Fitting a minibinder to a glycine cleavage system repressor

A protein surface that mixes greasy side chains with charged ones poses a chemical problem: a binder has to cover the nonpolar patches without cutting charges off from water and leaving them unpaired. The site considered here, on the glycine cleavage system transcriptional repressor from Ferrimonas, is such a surface. It is mostly beta strand, with leucines and valines close to acidic and basic residues.

The target sequence: MKTRTIVTVTGADRSGLLNLLAKLTRQLDGVWTASKVIHMGGQVAIMLDITLPDSNIKELQERFEAVHRLHCIFNDPPQEEEHNHTLALHVDADDRVGLIRDITNAIQEMDINITSFDSVRLAAADLGRTVFTASLELSAPSHIDARVLVKKIEDLEGNIRAEAA

The starting minibinder, 79 residues long: SEIERIVEALLRRYSREELEEMVERLRSAKSPIELVVDAIRLARKAAGGKIVRGPDEAVASAEASREFFRVFERRVRAL

The predicted pose of the binder on its target:
Amino acid sequence: MKTRTIVTVTGADRSGLLNLLAKLTRQLDGVWTASKVIHMGGQVAIMLDITLPDSNIKELQERFEAVHRLHCIFNDPPQEEEHNHTLALHVDADDRVGLIRDITNAIQEMDINITSFDSVRLAAADLGRTVFTASLELSAPSHIDARVLVKKIEDLEGNIRAEAA
Amino acid sequence: SEIERIVEALLRRYSREELEEMVERLRSAKSPIELVVDAIRLARKAAGGKIVRGPDEAVASAEASREFFRVFERRVRAL
Repeated sequence: MKTRTIVTVTGADRSGLLNLLAKLTRQLDGVWTASKVIHMGGQVAIMLDITLPDSNIKELQERFEAVHRLHCIFNDPPQEEEHNHTLALHVDADDRVGLIRDITNAIQEMDINITSFDSVRLAAADLGRTVFTASLELSAPSHIDARVLVKKIEDLEGNIRAEAA
Repeated sequence: SEIERIVEALLRRYSREELEEMVERLRSAKSPIELVVDAIRLARKAAGGKIVRGPDEAVASAEASREFFRVFERRVRAL
């Protein structure tokens, strides 16, 4: 019988890390059904959705936890089905206090989950201003109209430009 | 230059009508910060919707966004 586990790995970036984790997984008859890797500031964060024989889950945990100078967390995935659509949202704005809170509130009010939030702040130094720019992945109920979301976001303060894909 | 690369990418990816709409949106900016915001949005569209530090930084000032607009408008007009 197969089981599913979600593994989060963090540590300093290093050569061959992803290959090592993949080899350990394959040796225990595991498959990565999804993976995400983020590099930031010389650090790496990795999330893996792994399916493997139930009898091998404890050894997988032991082998991953034995990798030098990594931190690993294993979680059981929820059993519930998700009946949502994926949307992309891009936001560019004149930054201000509370901007992220207002954007995330607007999204939450529509029963939409944020599954990825990739953002940066850029100085417009000759104006003494900062620009916030973000690319979001969203999980939304199928009845949600992306145009309504875009208008809701653009109606917020901050010279906000929003676009759904 | 990076501004020229951004403009070239937009010209390759979008129709004349779409490009004209982009130019008109830049022309309609009501303040320098609005022009910067709109220029950054277009730099990201030129990069396929991904946040890429080089292109975004290249237009992230009042001066740079005005130069971006000037170059972009000129190239679209020449189509």

All structures described here, and all gains, losses and ties, are computed rather than measured.

In the starting model, binder helix 3 lies across the target's strands. Its I33, V37 and I40 reach nonpolar target residues, among them L122, L127 and V131, while D38, R41, R44 and K45 form salt bridges. Beyond that helix, the binder touches the target's D118 to L122 stretch and the loop carrying D126.

Each design in this ranked series is compared with the reference, meaning the best design so far. All changes are in the binder, and every residue numbered 90 or above belongs to the target.

Q: What does E63A, in helix 5, do?

A: It is predicted to be harmless, with no gain, so the reference stays. Position 63 hydrogen bonds to target D126 through its backbone, and alanine keeps that bond. The glutamate side chain appears to add little.

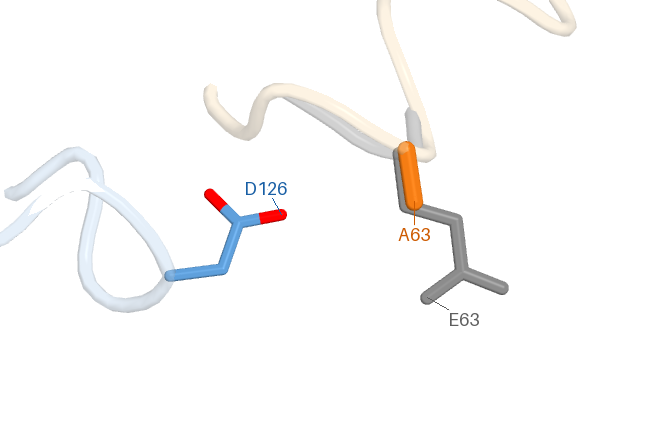
E63A beside target D126, with the old side chain in gray, the new one in orange and the target in blue. These views use one predicted model apiece and draw its polar contacts as dashes; the text follows the consensus of the predictions, so the two can differ.

Q: How does V23L, in helix 2, fare?

A: It scores level with the reference and is not kept. Neither valine nor the larger leucine makes lasting contact with the target, which probably explains the tie.

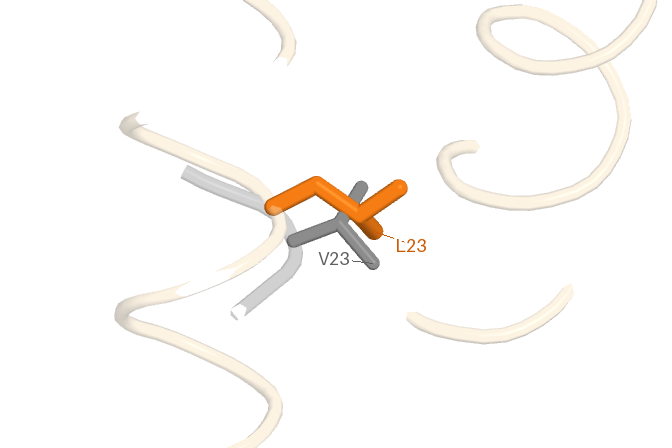
V23L, with no target residue near enough to be drawn.

Q: What happens when E63R reverses a charge in helix 5?

A: Predicted affinity is about the same, and the reference is unchanged. Arginine might be expected to pair with the acidic D126, but it shows only the same backbone hydrogen bond. New contacts elsewhere, D38 against R161 and I51 against S135, bring no clear benefit.

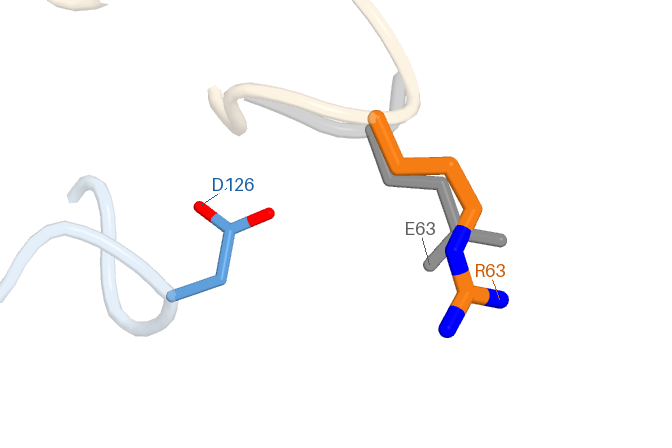
E63R and target D126.

Q: What about I51V, in the loop after helix 3?

A: The design ties with the reference, so isoleucine stays. Isoleucine touches target D118, S119, V120 and A134, whereas the shorter valine reaches only V120. Elsewhere, D38 settles against R161. The tie suggests that V120 may be the partner that matters most here.

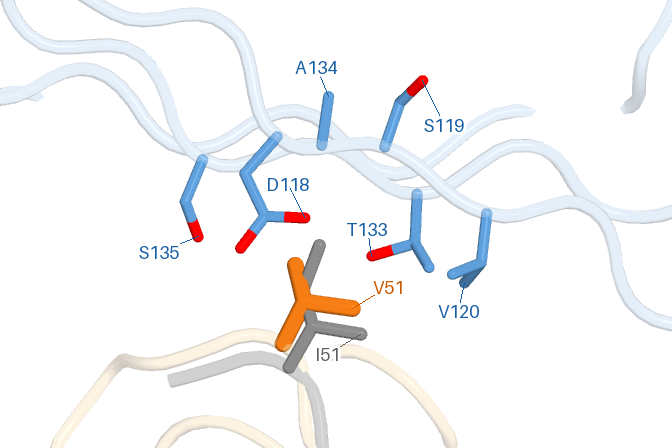
I51V with target D118, S119, V120, T133, A134 and S135.

Q: How does I40V, in helix 3, compare?

A: It scores above the reference and replaces it. Valine is one carbon smaller but rests on the same target residues, L122 and V131, while binder V37 loses its contact with V131. These contacts do not explain the gain.

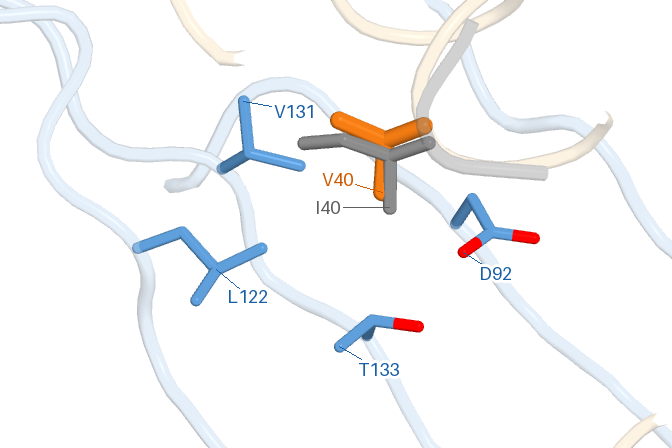
I40V with target D92, L122, V131 and T133.

Q: With V40 in place, what does R41M do in helix 3?

A: Predicted affinity is higher, and the change is carried forward. Arginine lies against target D92 and R161 and forms a salt bridge with E163. Methionine gives up the bridge but still touches D92 and R161. A flexible, neutral side chain may suit this spot because it covers the surface without placing another positive charge beside R161.

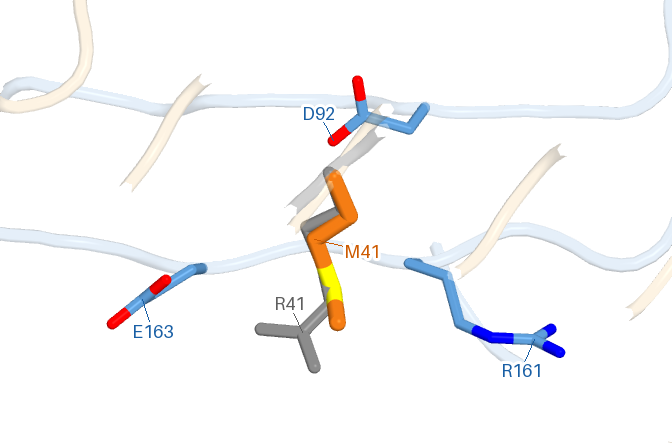
R41M with target D92, R161 and E163.

Q: What is the effect of D56L, in helix 4?

A: The design scores far above the reference, which now becomes I40V+R41M+D56L. Both side chains sit against target L122, but leucine offers it a hydrocarbon partner and probably avoids the cost of pulling water away from a carboxylate. Nearby, binder R53 gains a contact with V120 and a hydrogen bond to the backbone of R121. V40 also reaches T133, while the backbone of G49 loses a hydrogen bond to H90.

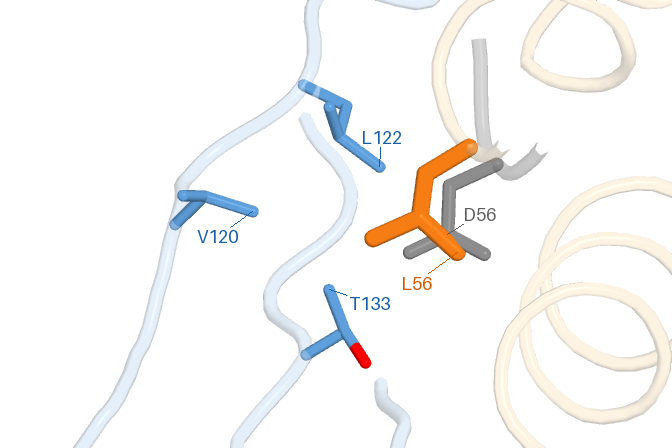
D56L with target V120, L122 and T133.

Q: And E57M, one residue along in helix 4?

A: It is predicted to be harmless but no better, and is left out. Glutamate only grazes L122, whereas methionine makes fuller contact. With L56 already there, extra cover for L122 may be worth little.

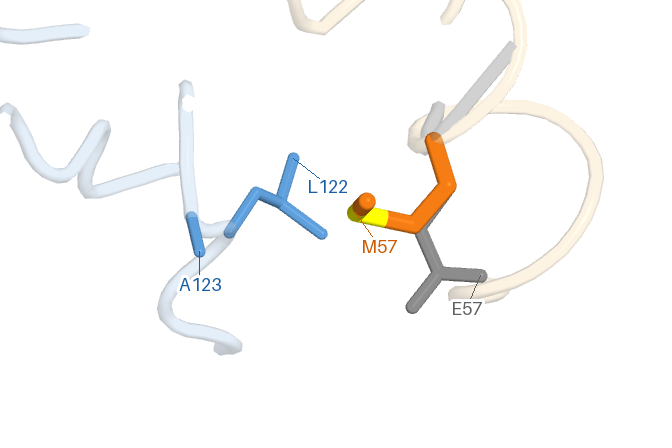
E57M with target L122 and A123.

Q: How does the interface respond to V37F, in helix 3?

A: Predicted affinity is lower, so valine stays. Valine nestles against target D92, A93, D94 and V131. The phenyl ring leaves D92 and extends to N159 and R161. Although R44 gains a hydrogen bond to T133, I33 parts from D94, E34 from N159 and V40 from V131. The ring seems too bulky to let its neighbors sit as before.

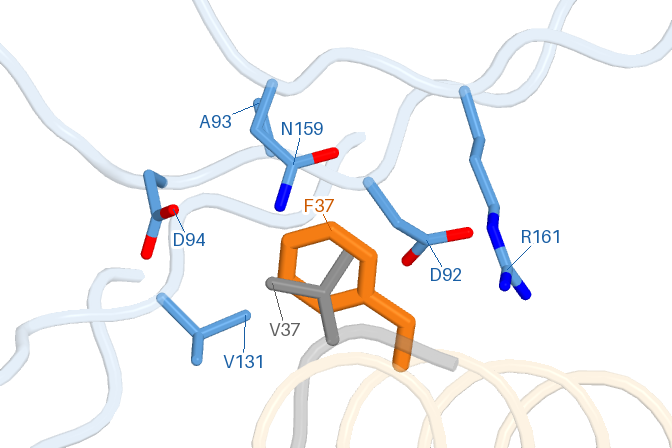
V37F with target D92, A93, D94, V131, N159 and R161.

Q: What does R44Y do, further along helix 3?

A: The change is predicted to be harmful and is dropped. In the reference, arginine lies against target H90, hydrogen bonds to it and forms a salt bridge with D92. Tyrosine still touches H90 but makes neither polar link, a likely cause of the decline. M41 and I51 pick up contacts with H90, but V37 loses V131, V40 loses T133, and the G49 backbone loses its hydrogen bond to S135.

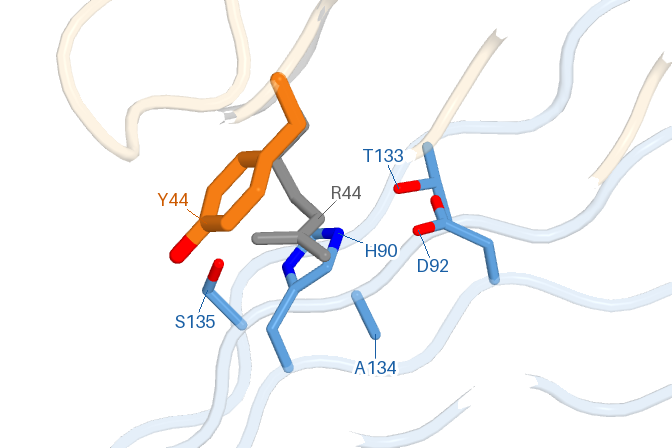
R44Y with target H90, D92, T133, A134 and S135.

Q: Where does A62G, in helix 5, rank?

A: It scores about the same as the reference, which stands. Removing the methyl group removes a contact with target L127, while the backbone hydrogen bond to D126 survives. The methyl contact appears dispensable.

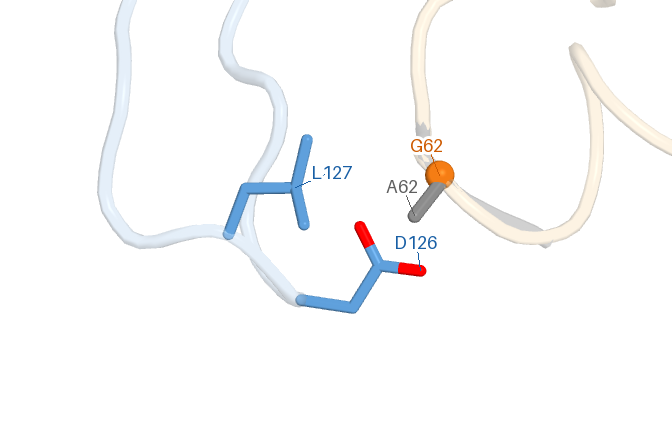
A62G with target D126 and L127.

Q: What comes of S61R, in the loop before helix 5?

A: Predicted affinity is essentially unchanged, and serine is retained. Serine just brushes target A124 and D126. Arginine leans on D126 more fully but forms no salt bridge in the model, which may be why the opposite charges bring no advantage.

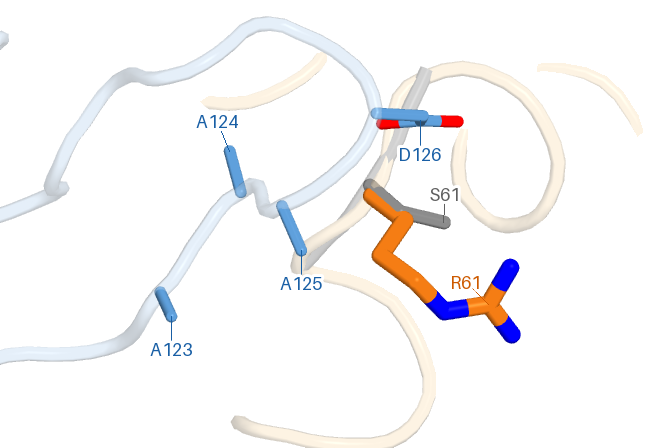
S61R with target A123, A124, A125 and D126.

Q: What if L56I swaps the helix 4 leucine for its isomer?

A: The design scores below the reference and is set aside. Isoleucine still touches L122, but binder R53 loses its hydrogen bond to the R121 backbone. The two side chains are similarly greasy, so shape is the likely difference: isoleucine branches closer to the backbone and may seat this helix differently.

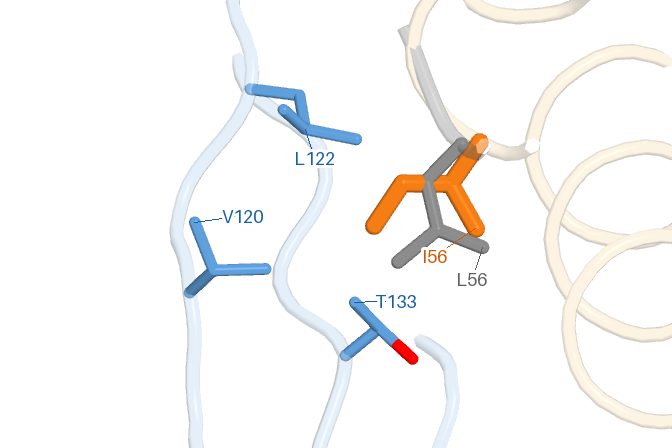
L56I with target V120, L122 and T133.

Q: How does L56N fare at the same position?

A: Predicted affinity is lower, and leucine remains. Asparagine branches at the same point as leucine and keeps the L122 contact, but it is polar, and the bond from R53 to R121 is again missing. Taken with aspartate and isoleucine, this suggests that the position needs both leucine's shape and its nonpolar character.

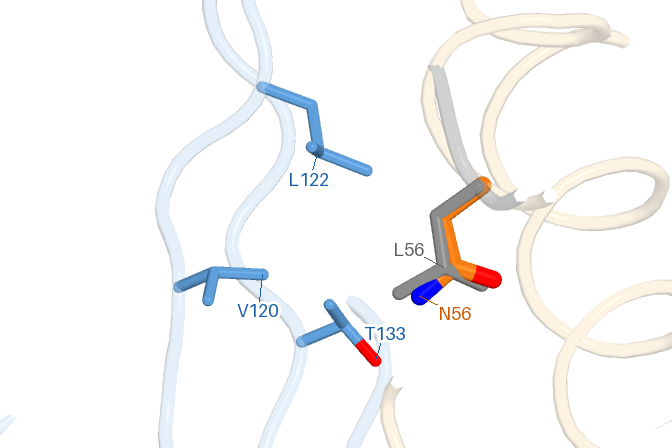
L56N with target V120, L122 and T133.

Q: What does I51H do in the loop after helix 3?

A: It is predicted to be harmful and is not adopted. In the current reference, isoleucine spans target D118 to V120 and T133 to S135. Histidine adds hydrogen bonds to T133 and the backbone of A134 but lets go of D118 and S119, and binder R53 loses V120. Valine also gives up D118 and S119, without penalty in the starting design, so the ring's polarity or shape is the more plausible cause.

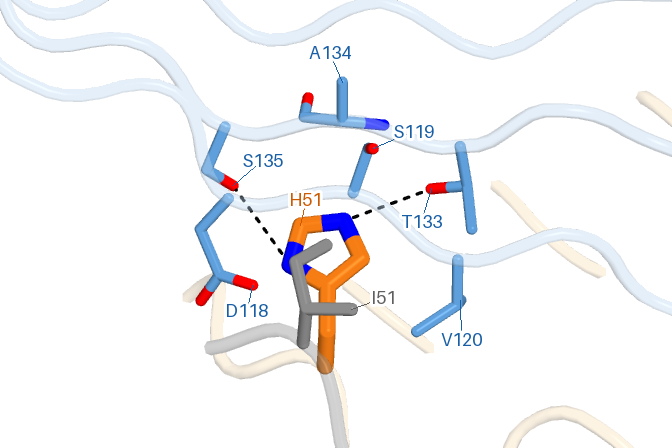
I51H with target D118, S119, V120, T133, A134 and S135.

Q: What is the result of P32V, early in helix 3?

A: It scores on a par with the reference and is not kept. Valine meets target L127 as proline does, so either small nonpolar residue seems to serve. Binder E34 slips away from N159 at no apparent cost.

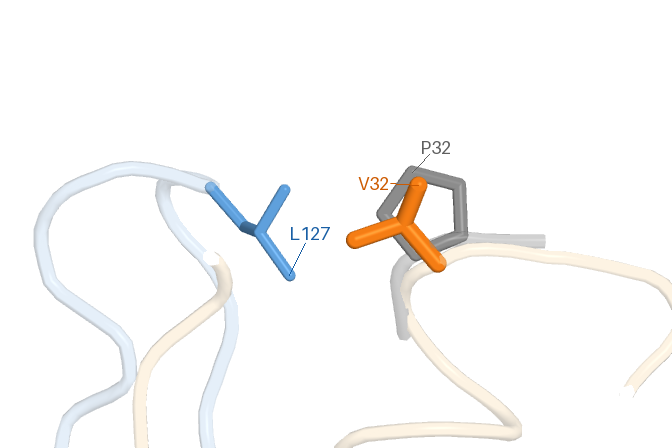
P32V and target L127.

The best design overall is I40V+R41M+D56L. It scores far above the start, and its interface is predicted with confidence.

Its sequence: SEIERIVEALLRRYSREELEEMVERLRSAKSPIELVVDAVMLARKAAGGKIVRGPLEAVASAEASREFFRVFERRVRAL

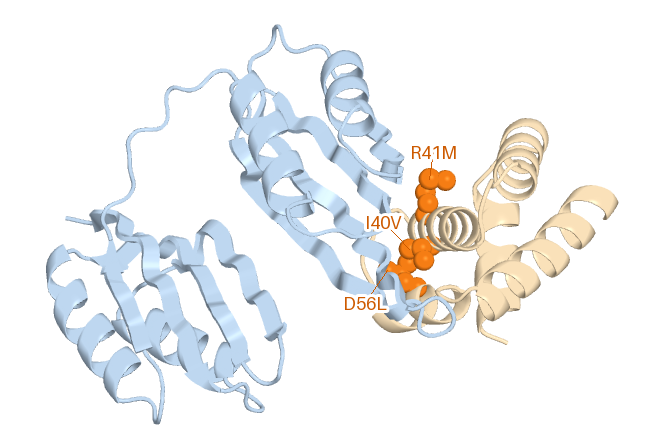
The whole final complex, with the target in pale blue, the binder in pale orange and the side chains changed by I40V+R41M+D56L as orange spheres.

The predictions favor a binder that lays well-fitted nonpolar side chains on this target's strands. The strongest preference is for leucine at binder position 56, against target L122. Of the residues tried there, only leucine comes with the hydrogen bond from R53 to the R121 backbone. On helix 3, the models favor compact valines at 37 and 40 near V131, neutral methionine at 41 beside R161, and arginine at 44 to engage H90 and D92. Position 51 suits an aliphatic residue that reaches V120. Around the target's D126 and L127, the hydrogen bonds come from the binder's backbone, and the side chains tried make little difference.

The predictions argue against aromatic rings like those tried at 37, 44 and 51, and against polar or beta-branched residues at 56. They also give no reason to chase polar links for their own sake: a design can lose a salt bridge and score higher, or gain hydrogen bonds and score lower.